# Designing a minibinder for a DUF2293 domain-containing protein

The target is a DUF2293 domain-containing protein from Alphaproteobacteria.

Target sequence: MNRRETVEDQLRRLAPAIPRFDLGAVADHALASRGLQTASPDKAAWLSLVAYVRHVYTGYEDLLADGYGAEAARHFCRDQINGVLAGWGCRRTVGESEDDEQNAGQRP

Starting binder sequence: SPPLSPEEEEELERIALALVERGADFPELMEYAREVGESLPPRPGESERERRRAIVRVLKIFFRVYFRERRRRAAQ

Folding the sequences together gives this model.
Amino acid sequence: MNRRETVEDQLRRLAPAIPRFDLGAVADHALASRGLQTASPDKAAWLSLVAYVRHVYTGYEDLLADGYGAEAARHFCRDQINGVLAGWGCRRTVGESEDDEQNAGQRP
Amino acid sequence: SPPLSPEEEEELERIALALVERGADFPELMEYAREVGESLPPRPGESERERRRAIVRVLKIFFRVYFRERRRRAAQ
Repeated sequence: MNRRETVEDQLRRLAPAIPRFDLGAVADHALASRGLQTASPDKAAWLSLVAYVRHVYTGYEDLLADGYGAEAARHFCRDQINGVLAGWGCRRTVGESEDDEQNAGQRP
Repeated sequence: SPPLSPEEEEELERIALALVERGADFPELMEYAREVGESLPPRPGESERERRRAIVRVLKIFFRVYFRERRRRAAQ
């Protein structure tokens, strides 16, 4: 099984109700990000999922444009991320310490 | 090259704003955004990856309009 298939399998385990489109987009991110290419597939899946949701399904980029610091913006968006993840059946949540790890997965 | 032209982005922003103004909630808005993105005409020679990037851009535009309008009203 190639790396993409492995990452996609991890994503389906993490978020069983993730829409098919979003699954493909998260996998694209996991495979393209230099910071995630050397990570284990389960770590790459998790970090790419969180980064994708933050950049697509929260106000994170708007907060940065309004002048909030990245740390503050990540803390504000954490509940939005966890709400989306919960809606996709994901039992894992983003905690305070995980906010710092997500900088490597940030999409411009 | 950008996934969408400036003209396409402006039209999508207008569509998203109209839905928000009509009271679309977040799941409803984002479901519609996926439908709009999947309805985009394919470009000649477009890879699956390029098409997916364009659809992601549609999602981001719709969410940005939604979030911006919520923040604007909360500041009033």

All structures and changes in binding here are computed, not measured.

## Round 1: L40M

Q: Would L40M be expected to make the starting binder better or worse at binding the target?

A: Far better, by prediction. The starting design has no reliable modelled placement on the target, and this variant has one. Yet M40 sits in a binder loop and makes no lasting contact with the target, so the contacts do not explain the gain. The L40M design becomes the running best.

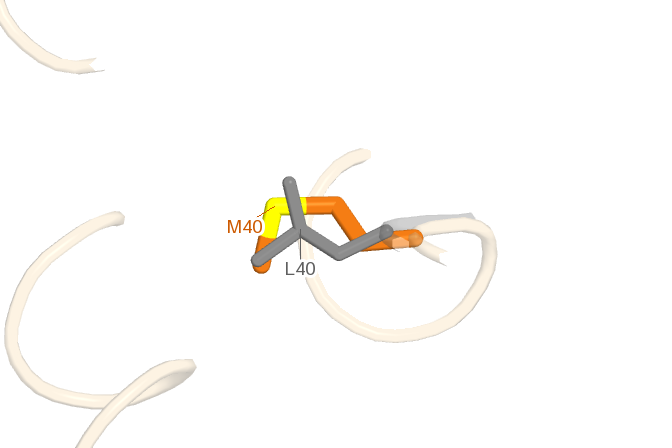
The L40M site, with no target residue near enough to draw; close-ups show old side chains in gray, new ones in orange and target residues in blue. Here and below, any dashes link polar atoms that lie close in one sampled model; only those that persist from model to model count as bonds in the text.

## Round 2: F63Y and F67L

Q: Do F63Y and F67L weaken or strengthen the predicted association with the target?

A: They weaken it. In binder helix 3, F63 rests against target Y57, T58 and G59, while Y63 keeps only Y57 and T58. F67 lies against target G59 and D62, but L67 merely grazes G59. Binder R49 gains contact with target D28. Thinner coverage around G59 may explain the loss, and neither mutation is kept.

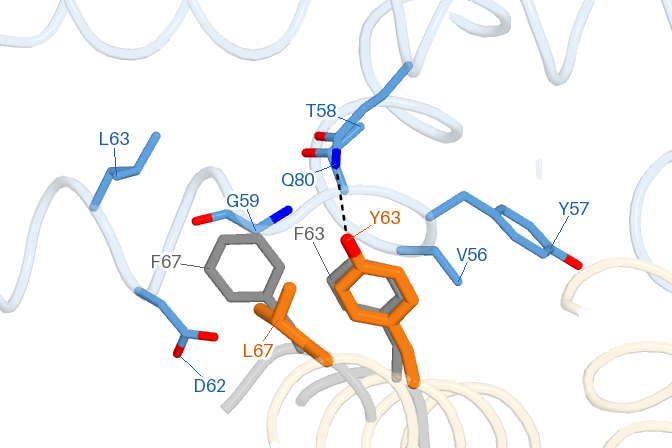
F63Y and F67L beside target Y57, T58, G59 and D62.

## Round 3: V56T and F67L

Q: Should V56T with F67L be considered a gain-of-binding variant?

A: No, it is predicted to lose binding. Binder V56, in helix 3, sits against target F21. Threonine has a similar shape but is more polar, and only brushes target F21, A25, Y52 and V56. L67 again makes weaker contact than the ring it replaces. Either mutation could be responsible, and both are dropped.

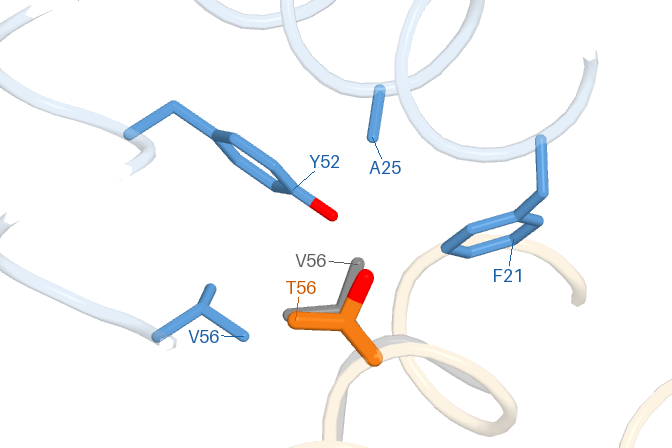
V56T with target F21, A25, Y52 and V56.

## Round 4: R64Y and R68M

Q: Is the R64Y, R68M variant likely to gain or lose affinity?

A: It is likely to lose a great deal, and no dependable pose emerges. Binder R64 forms a salt bridge with target D62, while R68 has no persistent target contact. Removing both positive charges from this part of helix 3 may leave it poorly matched to an acidic patch. The running best is unchanged.

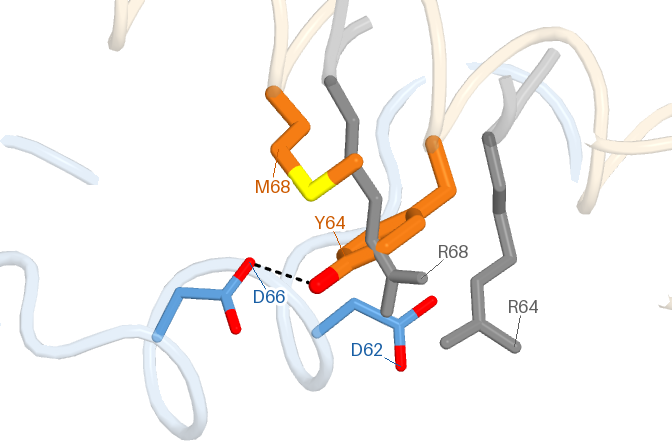
R64Y and R68M near target D62 and D66.

## Round 5: R52M and K60M

Q: Hypothetically, would R52M and K60M make the binder worse or better at binding?

A: Far worse in the model, which no longer settles on a pose. Binder R52 lies along target F21, G24 and D28 and forms a salt bridge with D28, despite the like charge of target R4 nearby. K60 touches target V56. Methionine offers a long, flexible side chain without the charge, so the lost bridge is a plausible cause. Both mutations are discarded.

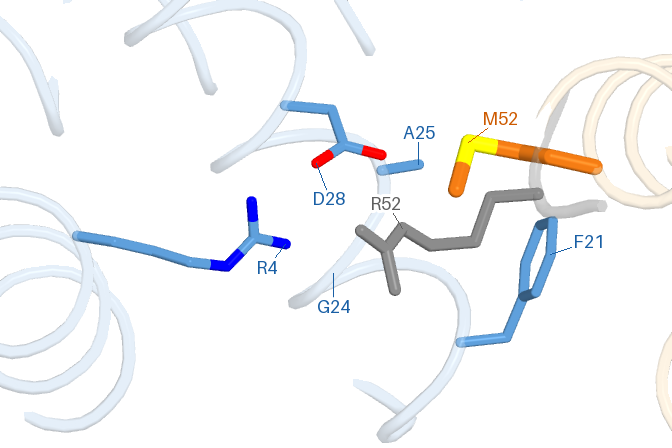
R52M among target R4, F21, G24, A25 and D28.

## Round 6: F67Y

Q: Does F67Y weaken or strengthen the modelled association?

A: It strengthens it. Y67 stays against target G59 but gives up the contact F67 makes with D62, while binder R49 now reaches target D28. Tyrosine keeps the ring and adds a hydroxyl, which may suit these polar surroundings, though the contacts offer no clear explanation. F67Y joins L40M in the running best.

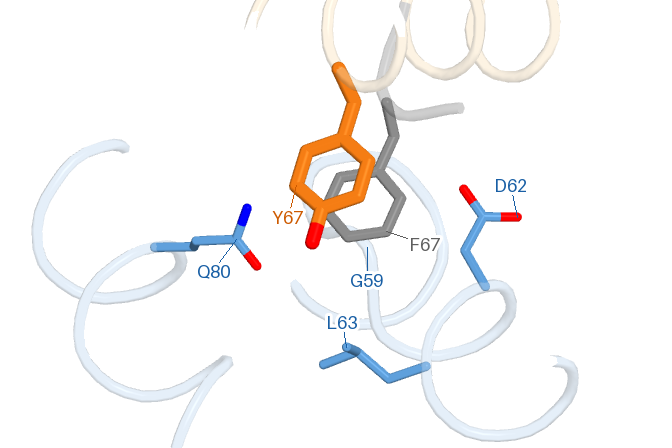
F67Y beside target G59, D62, L63 and Q80.

## Round 7: R34W and Y67A

Q: Should R34W with Y67A count as a gain-of-binding variant?

A: No, the predicted loss is large, and the pose becomes uncertain. R34, in binder helix 2, rests on target P19 and F21, forms a salt bridge with D22 and hydrogen-bonds to Y57. Tryptophan cannot supply that charge, and A67 lacks the ring that covers target G59. The damage could come from either site, and neither mutation stays.

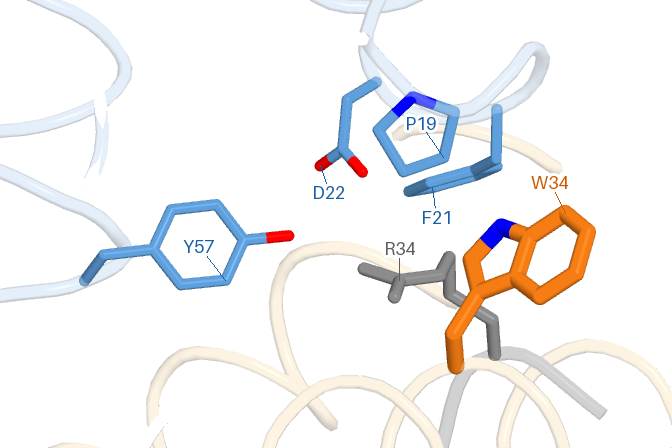
R34W with target P19, F21, D22 and Y57.

## Round 8: I55E

Q: Is I55E likely to gain or lose affinity for the target?

A: It is likely to lose heavily, with no trustworthy pose remaining. I55, in binder helix 3, presses against target F21. Glutamate probably fails because it puts a charge against a hydrophobic ring, close to acidic target D22. The running best keeps I55.

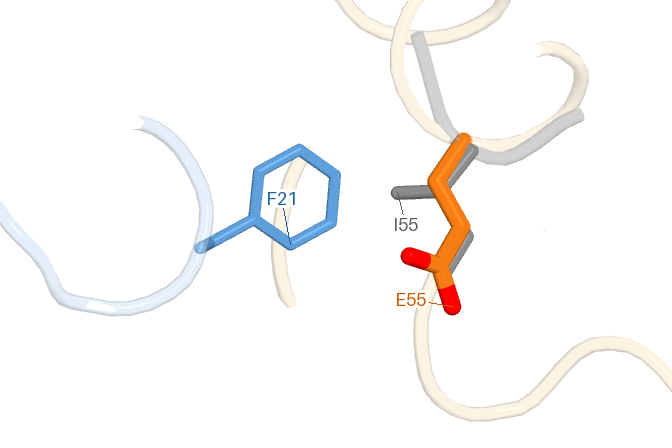
I55E next to target F21.

## Round 9: F63H

Q: Would F63H be expected to make binding worse or better?

A: Far worse, by prediction. Binder F63 lies against target Y57 and T58. H63 leaves Y57, touching T58 and G59 and hydrogen-bonding to their backbone. Binder L59 also loses target F21, and binder K60 loses its hydrogen bond to target H55. The new bonds apparently do not make up for the altered fit, and F63H is dropped.

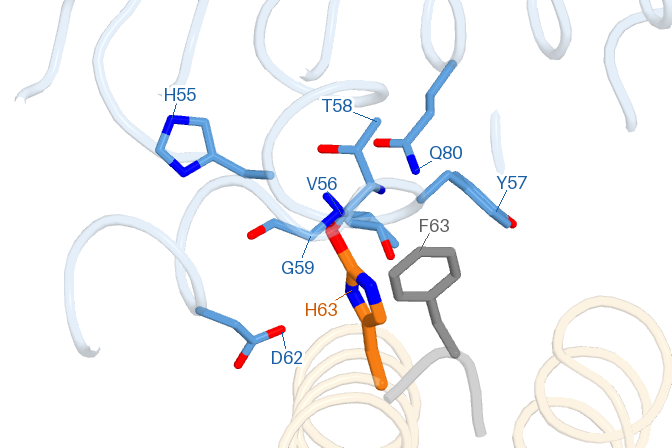
F63H beside target H55, V56, Y57, T58 and G59.

## Round 10: F26L and V56F

Q: Do F26L and V56F weaken or strengthen the computed association?

A: They weaken it greatly, leaving no convincing pose. F26, in binder helix 2, contacts target Y57 and V84, and leucine may be too small to replace it. Phenylalanine at binder position 56 may instead crowd target F21. The two effects cannot be separated, and neither mutation is kept.

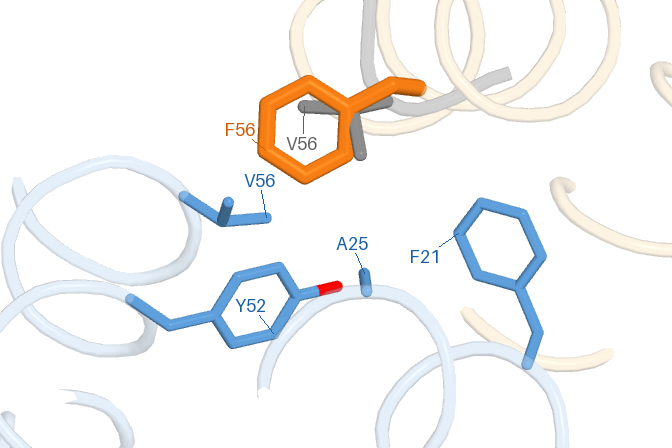
V56F among target F21, A25, Y52 and V56.

## Round 11: F63Y

Q: Should F63Y alone be considered a gain-of-binding variant?

A: No, it is predicted to lose binding. Y63 retains target Y57 and T58, adds G59 and hydrogen-bonds to the G59 backbone, while binder K60 loses its bond to target H55. As with histidine, a polar ring finds the backbone without any benefit, and the contacts do not fully explain why. The running best stands.

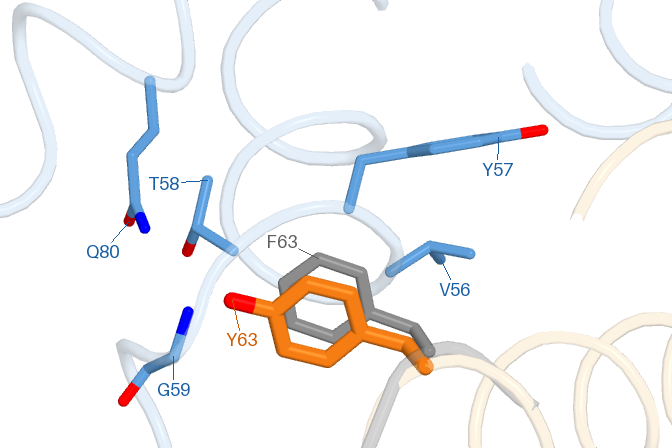
F63Y with target V56, Y57, T58, G59 and Q80.

## Round 12: R49H and V56N

Q: Is the R49H, V56N variant likely to gain or lose affinity?

A: It is likely to lose much of it, and its placement becomes unreliable. Histidine shortens the helix 3 side chain that touches target D28, and asparagine puts a polar amide against target F21. Every replacement of binder V56 has now fared poorly, suggesting a preference for a small hydrophobic residue, though each comes with a second mutation. Both mutations are dropped.

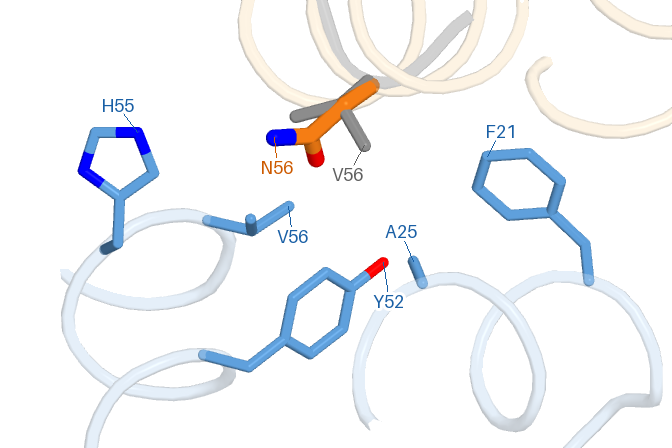
V56N, with the variant laid onto the earlier design's pose, near target F21, A25, Y52, H55 and V56.

## Round 13: F63N and R68K

Q: Hypothetically, would F63N and R68K make the binder worse or better at binding?

A: Far better in the model. N63 trades the ring's contacts with target Y57 and T58 for hydrogen bonds to the backbone of target V56 and T58. K68 only skims target D62, with which R68 forms a salt bridge in the running best. Binder Y67 gains contact with target T58 and a hydrogen bond to Q80, and binder R71 meets target D62.

Some contacts disappear: binder R34 leaves target P19, L59 leaves F21, and K60 no longer bonds to H55. A small polar residue at 63 may let helix 3 settle more favorably, but neither mutation is tested alone. Both enter the running best.

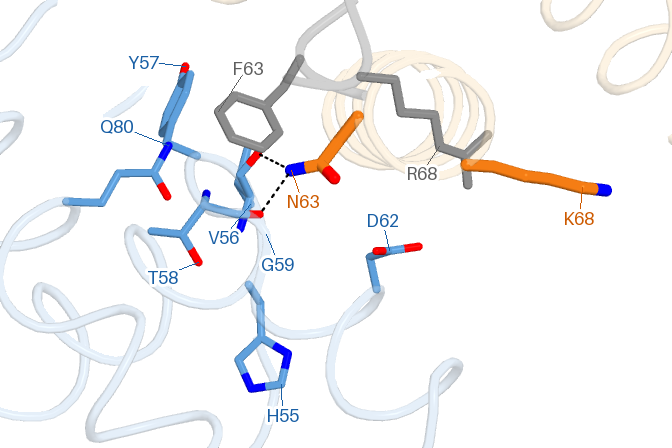
F63N and R68K near target V56, T58, D62 and Q80.

## Round 14: R49N

Q: Does R49N weaken or strengthen the predicted association?

A: It does neither to any clear degree. Binder R49 rests against target D28, which the shorter N49 scarcely reaches. That contact seems dispensable, perhaps because binder R52 already pairs with D28. The running best keeps R49.

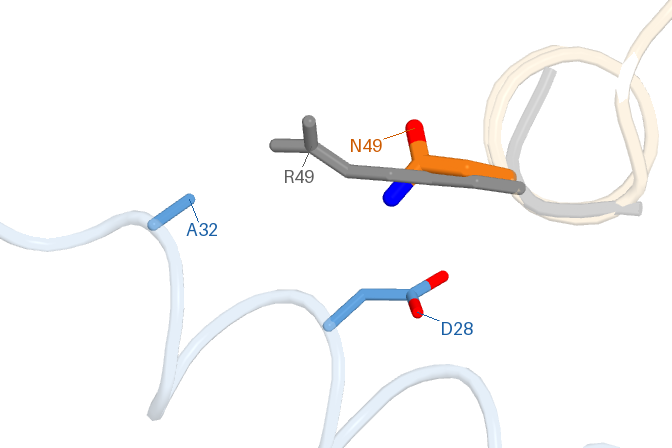
R49N near target D28 and A32.

## Round 15: R34E and L59R

Q: Should R34E with L59R be considered a gain-of-binding variant?

A: No, predicted binding falls. Binder E34 still touches target F21 but loses the salt bridge to D22 and the hydrogen bond to Y57. R59, in helix 3, takes over both and adds F21 to leucine's contact with target V56. Binder R49 gains a bridge to target D28 but nears the like charge of R4, and binder K60 exchanges its bridge to target E61 for contact with target V56. Relocating the arginine may not offset an acid near D22. Neither mutation is kept.

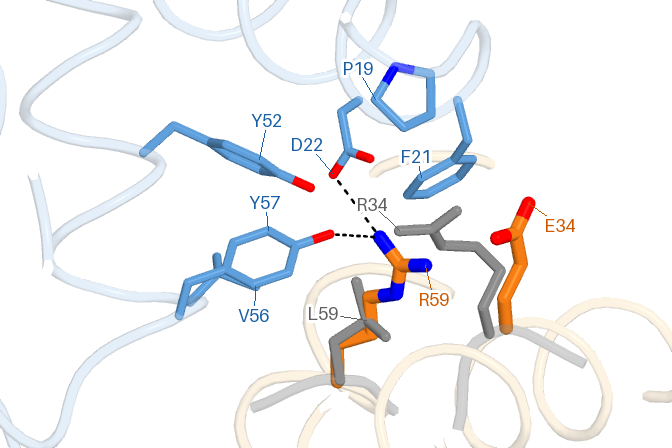
R34E and L59R around target F21, D22, V56 and Y57.

## Round 16: R49Q

Q: Is R49Q likely to gain or lose affinity?

A: Likely neither; predicted affinity holds. Binder Q49 lies against target D28 much as arginine does, again suggesting that this position needs no charge. The running best stays as it is.

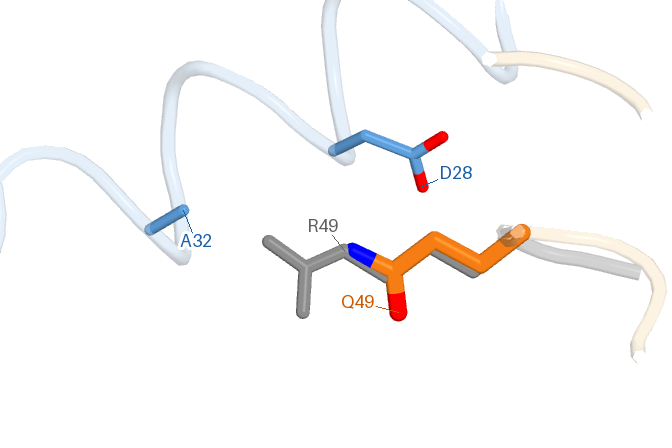
R49Q near target D28 and A32.

## Round 17: L59F

Q: Would L59F be expected to make binding worse or better?

A: Neither, by prediction. Binder L59 touches target V56, and the larger F59 also reaches F21 and Y57. Binder R34 regains target P19, and K60 is no longer close to the like charge of target R107. The site seems to have room for a ring, but the extra contact brings no evident gain. L59 stays.

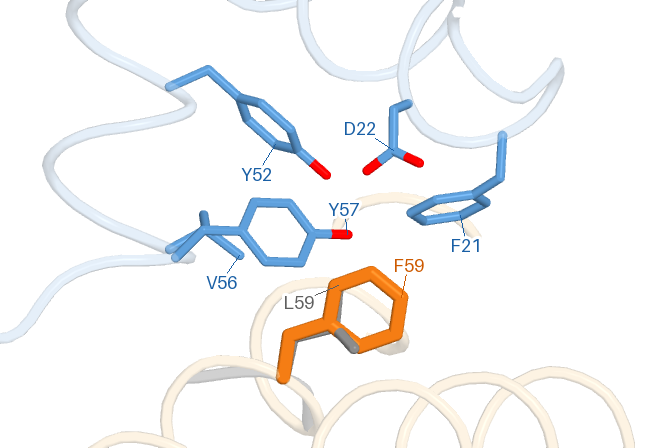
L59F among target F21, D22, Y52, V56 and Y57.

## Round 18: R52D and N63V

Q: Do R52D and N63V weaken or strengthen the modelled association?

A: They weaken it sharply. Binder D52 keeps target F21 but loses G24, and faces D28 with a like charge in place of a salt bridge. V63 touches target Y57 and T58, but its side chain cannot hydrogen-bond to the backbone. Binder Y67 loses target D62 and its hydrogen bond to Q80, though it touches Q80. New contacts from binder V56 and K60 to target V56 apparently cannot compensate. Either mutation could be costly, and both are dropped.

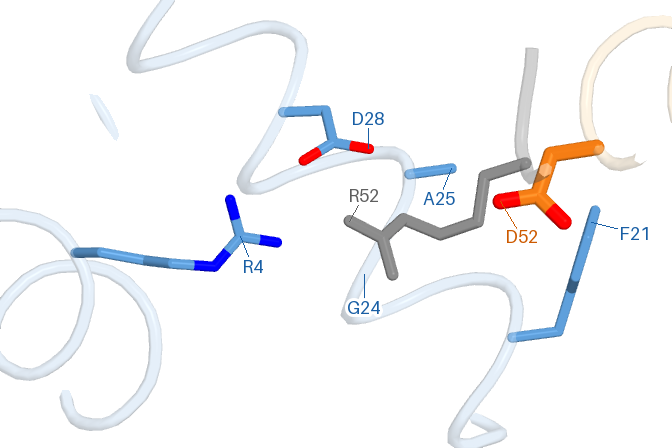
R52D among target R4, F21, G24, A25 and D28.

## Round 19: R49W and N63S

Q: Should R49W with N63S be considered a gain-of-binding variant?

A: No, predicted binding is about the same. Binder W49 maintains contact with target D28. S63 keeps the backbone hydrogen bond to target V56, loses the one to T58 and touches Y57. Binder Y67 and R71 lose contact with target D62, and Y67 loses its bond to Q80, while binder R34, R52 and L59 add contacts with target P19, D28 and F21, respectively. Serine may therefore be a workable substitute, but the running best is unchanged.

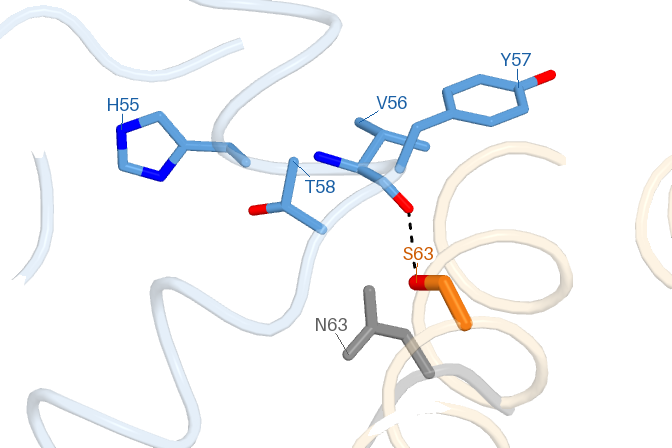
N63S beside target H55, V56, Y57 and T58.

## The final design and what the target favors

The overall best comes from round 13 and carries L40M, F63N, Y67 in place of F67, and R68K. It has a confidently modelled interface and is predicted to bind far better than the start.

Final binder sequence: SPPLSPEEEEELERIALALVERGADFPELMEYAREVGESMPPRPGESERERRRAIVRVLKIFNRVYYKERRRRAAQ

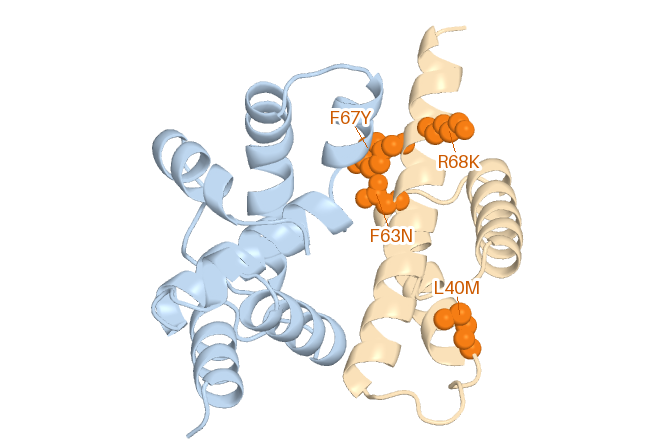
The final complex, with the target in pale blue, the binder in pale orange and the side chains that differ from the start as orange spheres.

The predictions favor hydrophobic cover for target F21, V56 and Y57. Binder I55 and V56 meet F21, F26 and M30 meet Y57, and leucine or phenylalanine at 59 meets target V56. They also favor positive charges facing the target's acids: binder R34 with D22, R52 with D28, K60 with E61 and R71 with D62. Much of this evidence comes from paired mutations or from the modelled contacts alone.

At binder position 63, the best designs use a small polar side chain, asparagine or serine, that bonds to the backbone of target V56. Tyrosine is favored at 67, where it covers target T58, G59 and D62 and bonds to Q80. Methionine is favored at 40 for reasons the contacts do not reveal, while position 49 accepts varied side chains.

The predictions argue against an acid at binder position 55 and against histidine or tyrosine at 63. More tentatively, they argue against removing the positive charge at 34 or 52 or from the 64 and 68 pair, making 56 polar or bulky, or losing the ring at 26 or 67.